Side-chain choices in a minibinder for a bacterial transcriptional regulator

The starting design is a 74-residue helical minibinder that lays its second and third helices across the strands and adjoining loops of its target, a bacterial transcriptional regulator. All structures and binding effects described here come from computation, and none from experiment.

Target sequence: MDSKMPEIARFYGIVIKLFFGDHPPPHFHAVYGEHIGLFNIDTMEMIEGDLPGRARKLVNEWATMYQSELKEMWNKQEFHNLPPLD

Starting design: MSEEAEARFRRIRELIERGEELLEEGDYEELSEVIERLLALIYELSEEERKRFRREYWPRFSKIYRRWIEYMSQ

Predicted starting complex, target first:
């Protein structure tokens, strides 16, 4: 893995990224153009960000589908790609 | 606002200012530590405090945050 914050999924112009920091709750980042959202893996709420409503809805739909895998990757501190939202 | 809330915002302000300095210096390793501390503080904010953060600090924080993501993604 060459990237410190790898892309783990991409769909509808949204890029999902992980970074394994020391302090915050399990989280992931969603990037959509100039917009960013920080999401809590346990609650699936956007902790903070400015994603448009449609993008946020799509991220929530995708993240709910893959929540178990996201939690596993966070706990193991290991990256792997996940399928896109269809 | 409580003394604890004021202390949190004082720390948030200091970290944002530090993050802006680190961007100018190009010190992305230290920036990663600053970002992670900021994210942890943001997580702890109450709903009322989060409204203040969005109003007062989101423009500055989001610039730092976006630059950090771009760097870390290379």
């Amino acid at each position: 893995m060459d990237s410190k914050m790898p892309e783990i999924a991409r769909f509808y112009g949204i890029v999902i990224k992980l970074f394994f920091g020391d302090h915050p709750p399990p989280h992931f980042h969603a990037v959509y153009g100039e917009h960013i959202g920080l999401f809590n893996i346990d609650t699936m709420e956007m902790i903070e960000g400015d994603l448009p409503g449609r993008a946020r809805k799509l991220v929530n739909e995708w993240a709910t589908m893959y929540q178990s895998e996201l939690k596993e990757m966070w706990n193991k501190q290991e990256f792997h790609n996940l399928p896109p939202l269809d | 606002m409580s003394e604890e809330a004021e202390a949190r915002f004082r720390r948030i302000r200091e970290l944002i200012e530090r993050g802006e300095e680190l961007l100018e210096e190009g010190d992305y390793e230290e920036l990663s530590e600053v970002i992670e501390r900021l994210l942890a503080l943001i997580y702890e904010l109450s709903e009322e405090e989060r409204k203040r953060f969005r109003r007062e600090y989101w423009p500055r924080f989001s610039k730092i945050y976006r630059r950090w993501i771009e760097y870390m993604s290379q």

From helix 2, binder E36, L39 and Y43 rest on target F19, L38 and P25, respectively. Along helix 3, binder R50 and R54 pair with target E48, binder W58 lies against target E48 to D50, and binder Y65 hydrogen-bonds to target H29. Farther on, binder W68, I69 and M72 gather around target M5.

Each variant is made from the best design so far, called the parent, and compared with it. All substitutions are in the binder.

1. R66 in helix 3 forms a salt bridge with target E34 and leans on target I36. What does R66K do? Result: Predicted binding is about the same, and the parent stays. The lysine keeps target I36, hydrogen-bonds to the backbone of target E34 and pairs with target D50. One salt bridge seems to stand in for another.

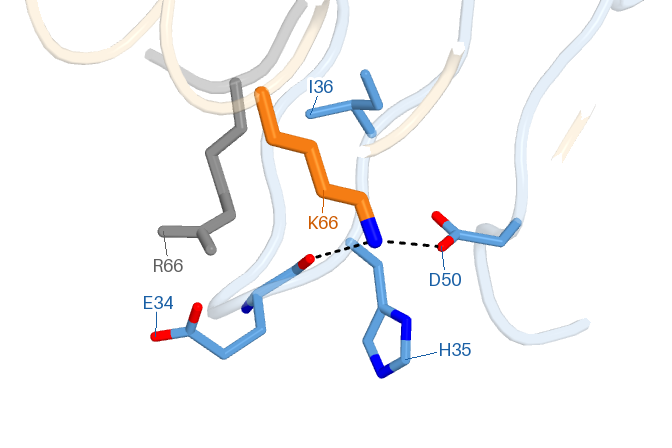
R66K near target E34, H35, I36 and D50, with the old side chain gray, the new one orange and target residues blue. Only one of the repeated predictions is pictured each time, with dashes for its possible hydrogen bonds; the text goes by what most predictions agree on, which may be fewer bonds.

2. L39 in helix 2 sits against target L38. How does its isomer fare in L39I? Result: Predicted binding is stronger, and this variant becomes the parent. The isoleucine touches target H27 as well as L38. Binder Y43 also gains target N40 and I47, and binder R50 pairs with target E45, though binder E36 loses target G21. Branching closer to the backbone may seat the helix better on these strands.

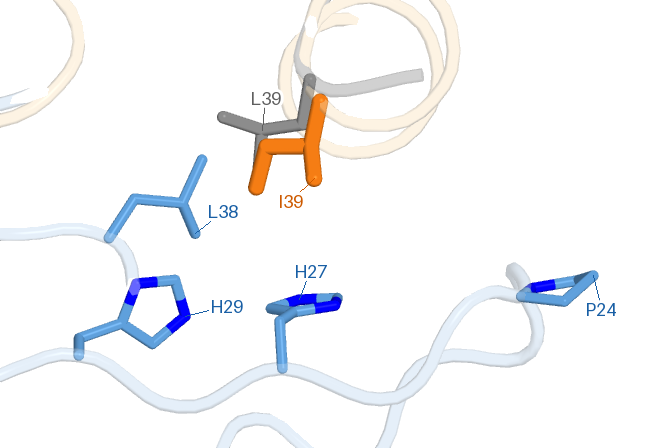
L39I beside target P24, H27, H29 and L38.

3. R10 in helix 1 has no lasting contact with the target. What follows from reversing its charge with R10E? Result: There is no clear change in predicted binding, so R10 remains. The glutamate finds no partner either, and is probably too distant for its charge to matter.

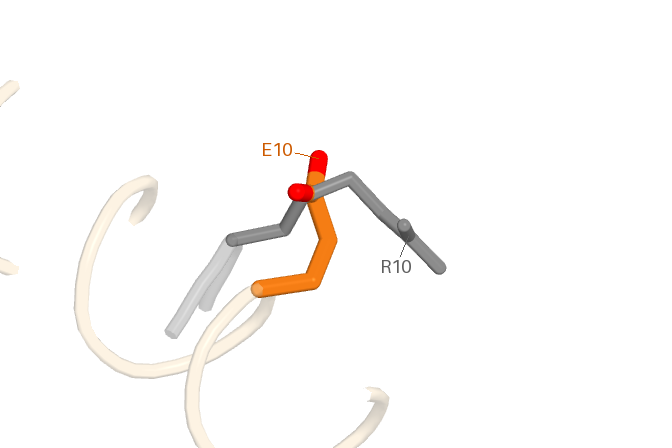
R10E, with no target residue near enough to draw.

4. In helix 2, E33 makes no consistent target contact and A40 grazes target P24. What is the effect of E33L/A40L? Result: The variant is predicted to bind more weakly and is dropped. L40 meets target H23, while L33 stays free of the target. Binder R54 and M72 lose hydrogen bonds to target G49 and S3, respectively. Bulk at position 40 may nudge the binder aside, but the two substitutions cannot be judged separately.

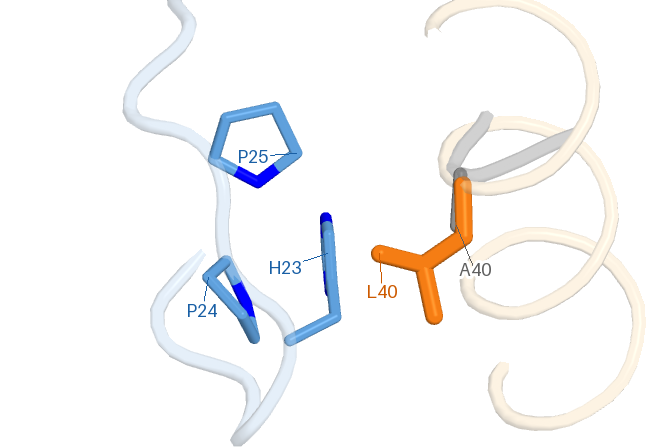
A40L beside target H23, P24 and P25.

5. Y43 in helix 2 touches target P25, H27, N40 and I47 and hydrogen-bonds to the backbone of target P26. How does Y43L compare? Result: Predicted binding holds level, and the parent is kept. Leucine retains target P25, H27 and I47 without the hydrogen bond, which suggests that nonpolar packing does most of the work here.

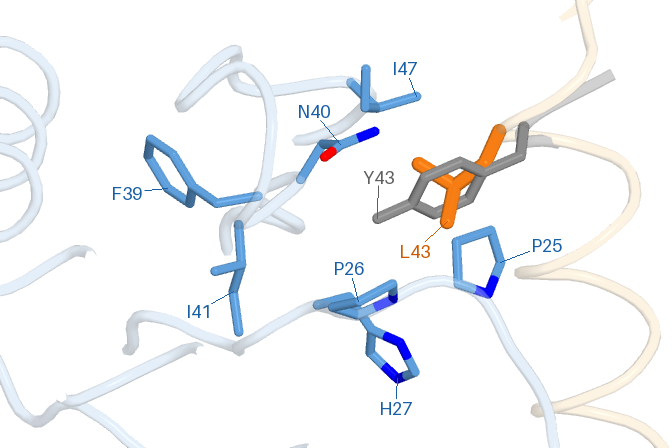
Y43L among target P25, P26, H27, N40 and I47.

6. W68 in helix 3 lies against target M5, F19 and H29. What happens with W68F? Result: Predicted binding is far weaker, so W68 stays. Phenylalanine reaches only target F19. Binder Y43 also loses target N40 and I47, and binder R50 loses its salt bridge to target E45, although binder R54 gains packing against target E48. The larger indole probably spans this patch in a way that steadies the whole interface.

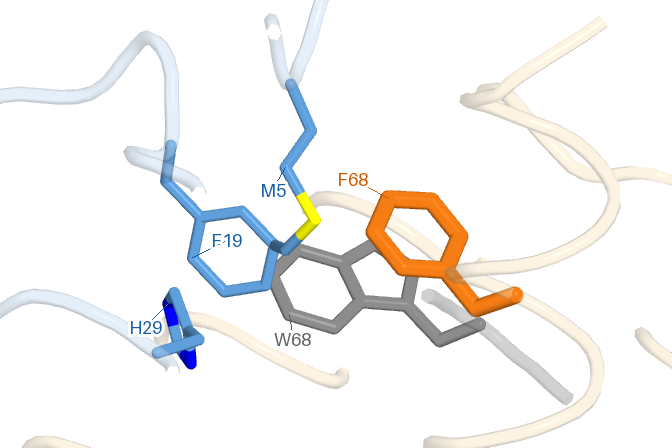
W68F with target M5, F19 and H29.

7. S73, at the end of helix 3, hydrogen-bonds to target K17. What comes of S73Y? Result: Much weaker binding is predicted, and the parent stands. The variant cannot be placed reliably on the target, so no contacts explain the loss. One possibility is that the ring has no room where serine fits.

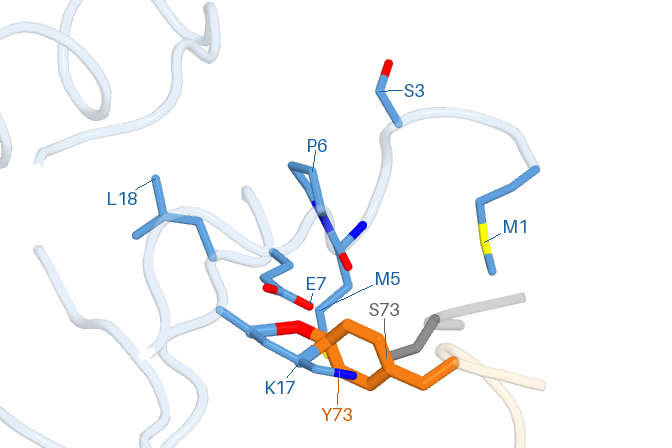
S73Y near target S3, M5, E7 and K17.

8. S32 in helix 2 touches target F19. How does a hydrophobic replacement, S32L, perform? Result: Predicted binding weakens, and S32 is retained. Leucine still meets target F19, but binder I39 loses target H27 and binder R66 loses a salt bridge to target D50. The larger side chain may shift the binder away from contacts elsewhere.

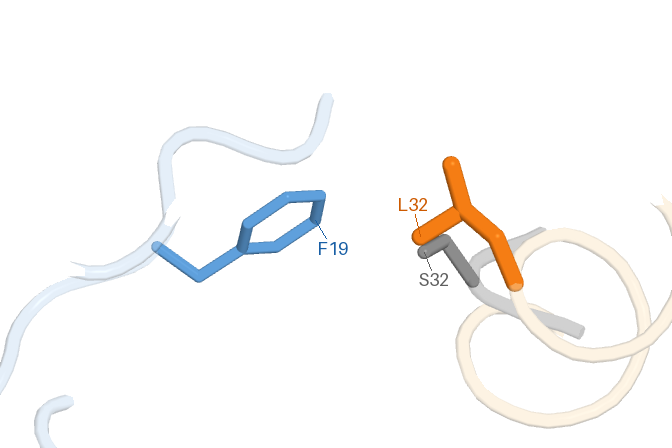
S32L next to target F19.

9. I42 in helix 2 rests on target I47. What does moving its branch with I42L do? Result: The variant has stronger predicted binding and takes over as parent. Leucine only brushes target L38, I47 and E48, so the contacts do not explain the gain. Its greater preference for helices may contribute.

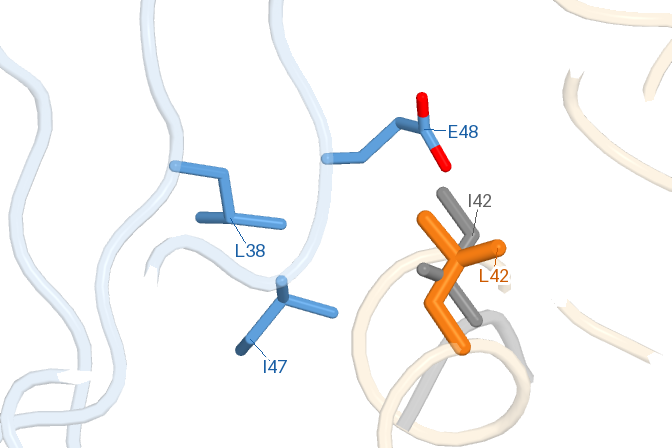
I42L near target L38, I47 and E48.

10. S32 still adjoins target F19 in this parent. What if S32F puts an aromatic ring there? Result: Predicted binding is much weaker, and the substitution is discarded. The ring touches target M1 and F19, but binder E36 loses target F19, binder Y65 loses target L38, and binder M72 loses its backbone hydrogen bond to target S3. Together with S32L, this suggests that bulk here disrupts more than it adds.

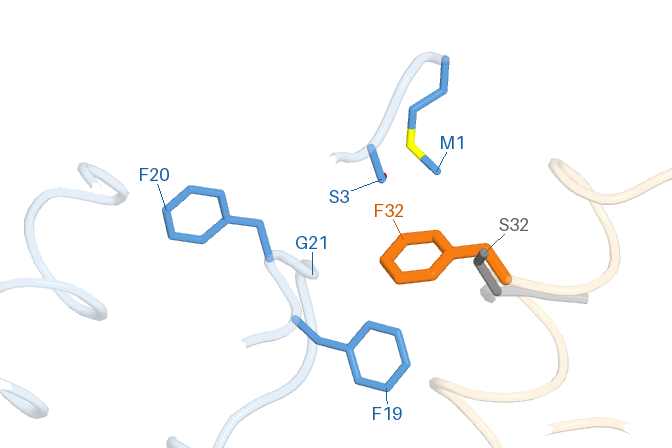
S32F with target M1, S3, F19, F20 and G21.

11. E36 in helix 2 lies against target F19 and H23. How does E36Y fare? Result: The prediction is for weaker binding, so E36 stays. Tyrosine contacts target F19, G21 and P24 and hydrogen-bonds to the backbone of target F20. These contacts do not account for the decline, though giving up the charge or the contact with target H23 might.

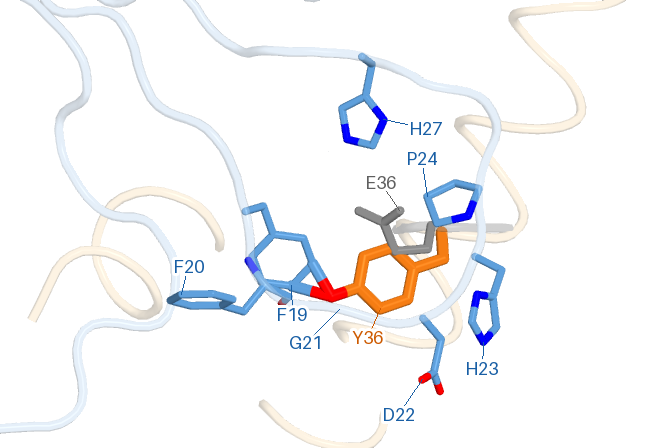
E36Y beside target F19, F20, G21, H23 and P24.

12. S62 in helix 3 has no regular target partner. What is the effect of S62K? Result: Predicted binding strengthens, making this the new parent. Lysine reaches target I36, forms a salt bridge with target D50 and hydrogen-bonds to the backbone of target E34, a bond that binder R66 gives up. A long, positive side chain suits this acidic patch, apparently enough to outweigh binder E36 now sitting near the like charge of target D22.

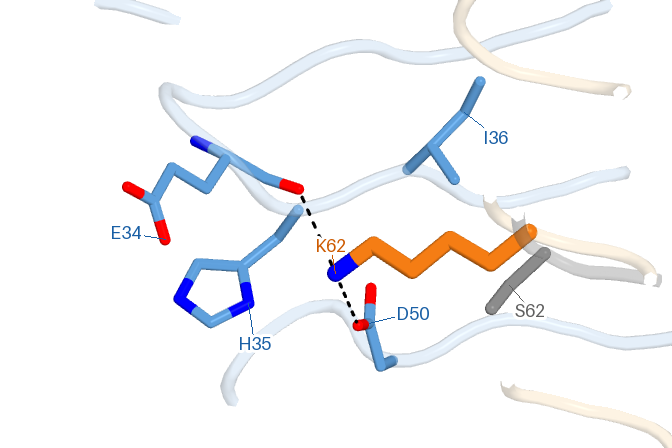
S62K with target E34, H35, I36 and D50.

13. Y43 touches target P25, H27, N40 and I47 and bonds to the backbone of target P26, while R66 now only skims target E34 and I36. What does Y43F/R66M do? Result: Stronger binding is predicted, and both substitutions pass into the parent. F43 lacks the hydrogen bond but keeps the packing and adds target L38, and M66 settles against target E34 and I36. Binder E36 is no longer close to target D22, and binder R54 loses its bond to the backbone of target G49. Better nonpolar packing is a plausible cause, but neither substitution can be credited alone.

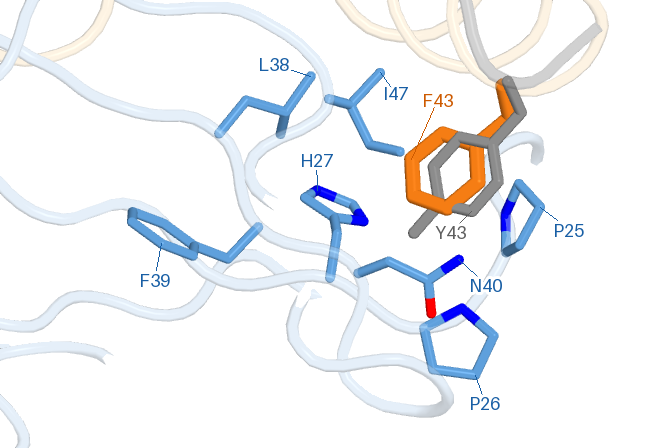
Y43F among target P25, H27, L38, N40 and I47.

14. I69 in helix 3 contacts target M5, H29 and I36. What follows from I69P? Result: Predicted binding is weaker, and the parent is unchanged. Proline makes no stable target contact, and binder M66, W68 and M72 lose contacts with target I36, H29 and S3, respectively. Binder E70 instead hydrogen-bonds to target S3 and K4. Lacking a backbone NH, proline probably distorts the end of the helix.

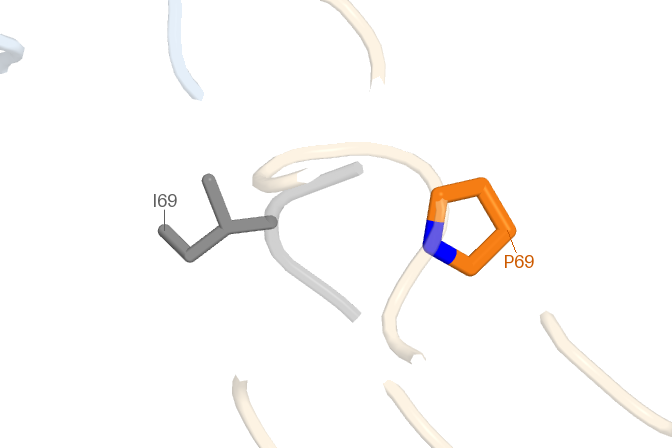
I69P with the old binder laid onto the new pose and no target residue close enough to draw.

15. Starting again from I69 against target M5, H29 and I36, how does I69V compare? Result: The two are about equal in predicted binding, so I69 remains. Valine keeps target M5 and I36 and trades target H29 for K17, while binder Y65 gains target L38. A smaller branched side chain appears sufficient.

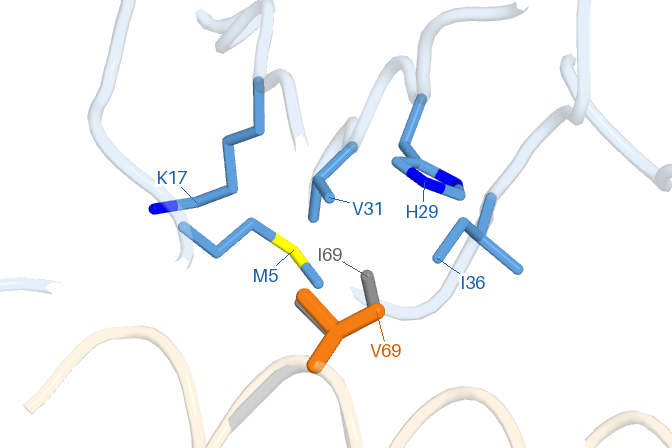
I69V with target M5, K17, H29, V31 and I36.

16. M72 in helix 3 touches target K4, M5 and F19, and its backbone hydrogen-bonds to target S3 and M5. What happens with M72A? Result: Predicted binding is essentially unchanged, and M72 is kept. Alanine preserves both backbone bonds, adds one to target K4 and still touches target M5 and F19. The main chain seems to matter more here than side-chain length.

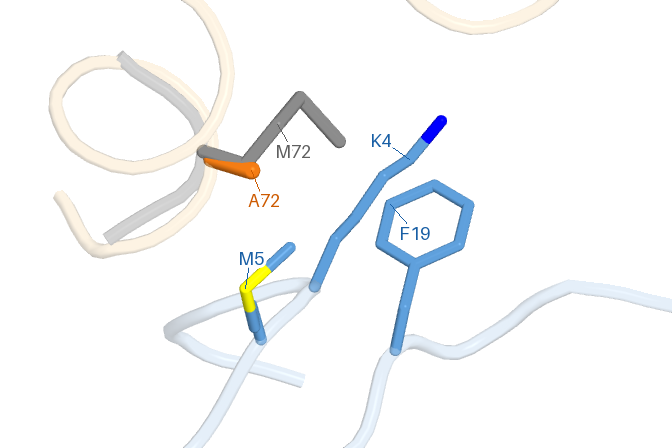
M72A beside target K4, M5 and F19.

17. V34 in helix 2 makes no persistent target contact. What does V34I do? Result: The variant matches the parent in predicted binding and is not adopted. Isoleucine also stays clear of the target, which probably explains the tie.

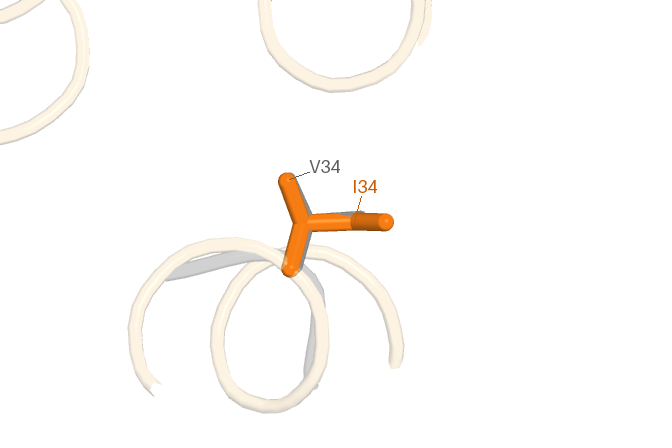
V34I, with no target residue within drawing distance.

18. Binder L38 in helix 2 has no settled target contact, while R54 in helix 3 forms a salt bridge with target E48. How does L38I/R54S fare? Result: Predicted binding stays about level, and the parent remains. I38 gains no partner, and S54 hydrogen-bonds to target E48. That bond may compensate for the salt bridge, though the pairing hides each substitution's own effect.

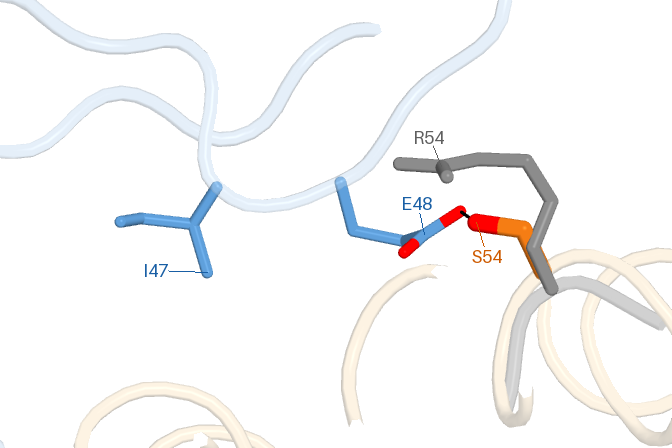
R54S near target I47 and E48.

The best design overall is variant 13, which carries L39I/I42L/Y43F/S62K/R66M. Its predicted binding is far stronger than that of the starting design, and its interface is modelled with confidence.

Final design: MSEEAEARFRRIRELIERGEELLEEGDYEELSEVIERLIALLFELSEEERKRFRREYWPRFKKIYMRWIEYMSQ

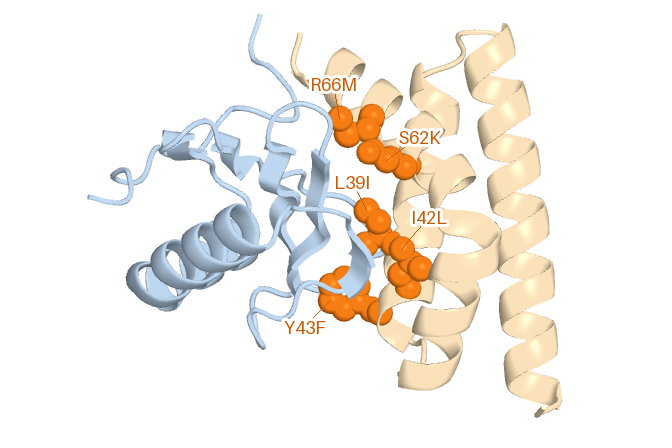
The final complex, with the target pale blue, the binder pale orange and side chains that differ from the start as orange spheres.

On binder helix 2, the predictions favor nonpolar side chains facing target P25, H27, L38 and I47: isoleucine at 39, leucine at 42 and a sizeable hydrophobic residue at 43. Phenylalanine at 43 is favored in combination with methionine at 66.

On binder helix 3, they favor lysine at 62 for target E34 and D50, and tryptophan at 68 across target M5, F19 and H29. Position 69 takes isoleucine or valine, and 72 can shrink to alanine with its backbone bonds intact. Binder R50 and R54 pair with target E45 and E48, though the charge at 54 appears dispensable. Binder F53, W58 and Y65 also line the interface, but no variant tests them.

The predictions argue against bulk at binder position 32, tyrosine at 36 or 73, phenylalanine at 68, proline at 69 and paired leucines at 33 and 40. They favor judging each side chain by the whole interface, since a new local contact can come with losses elsewhere.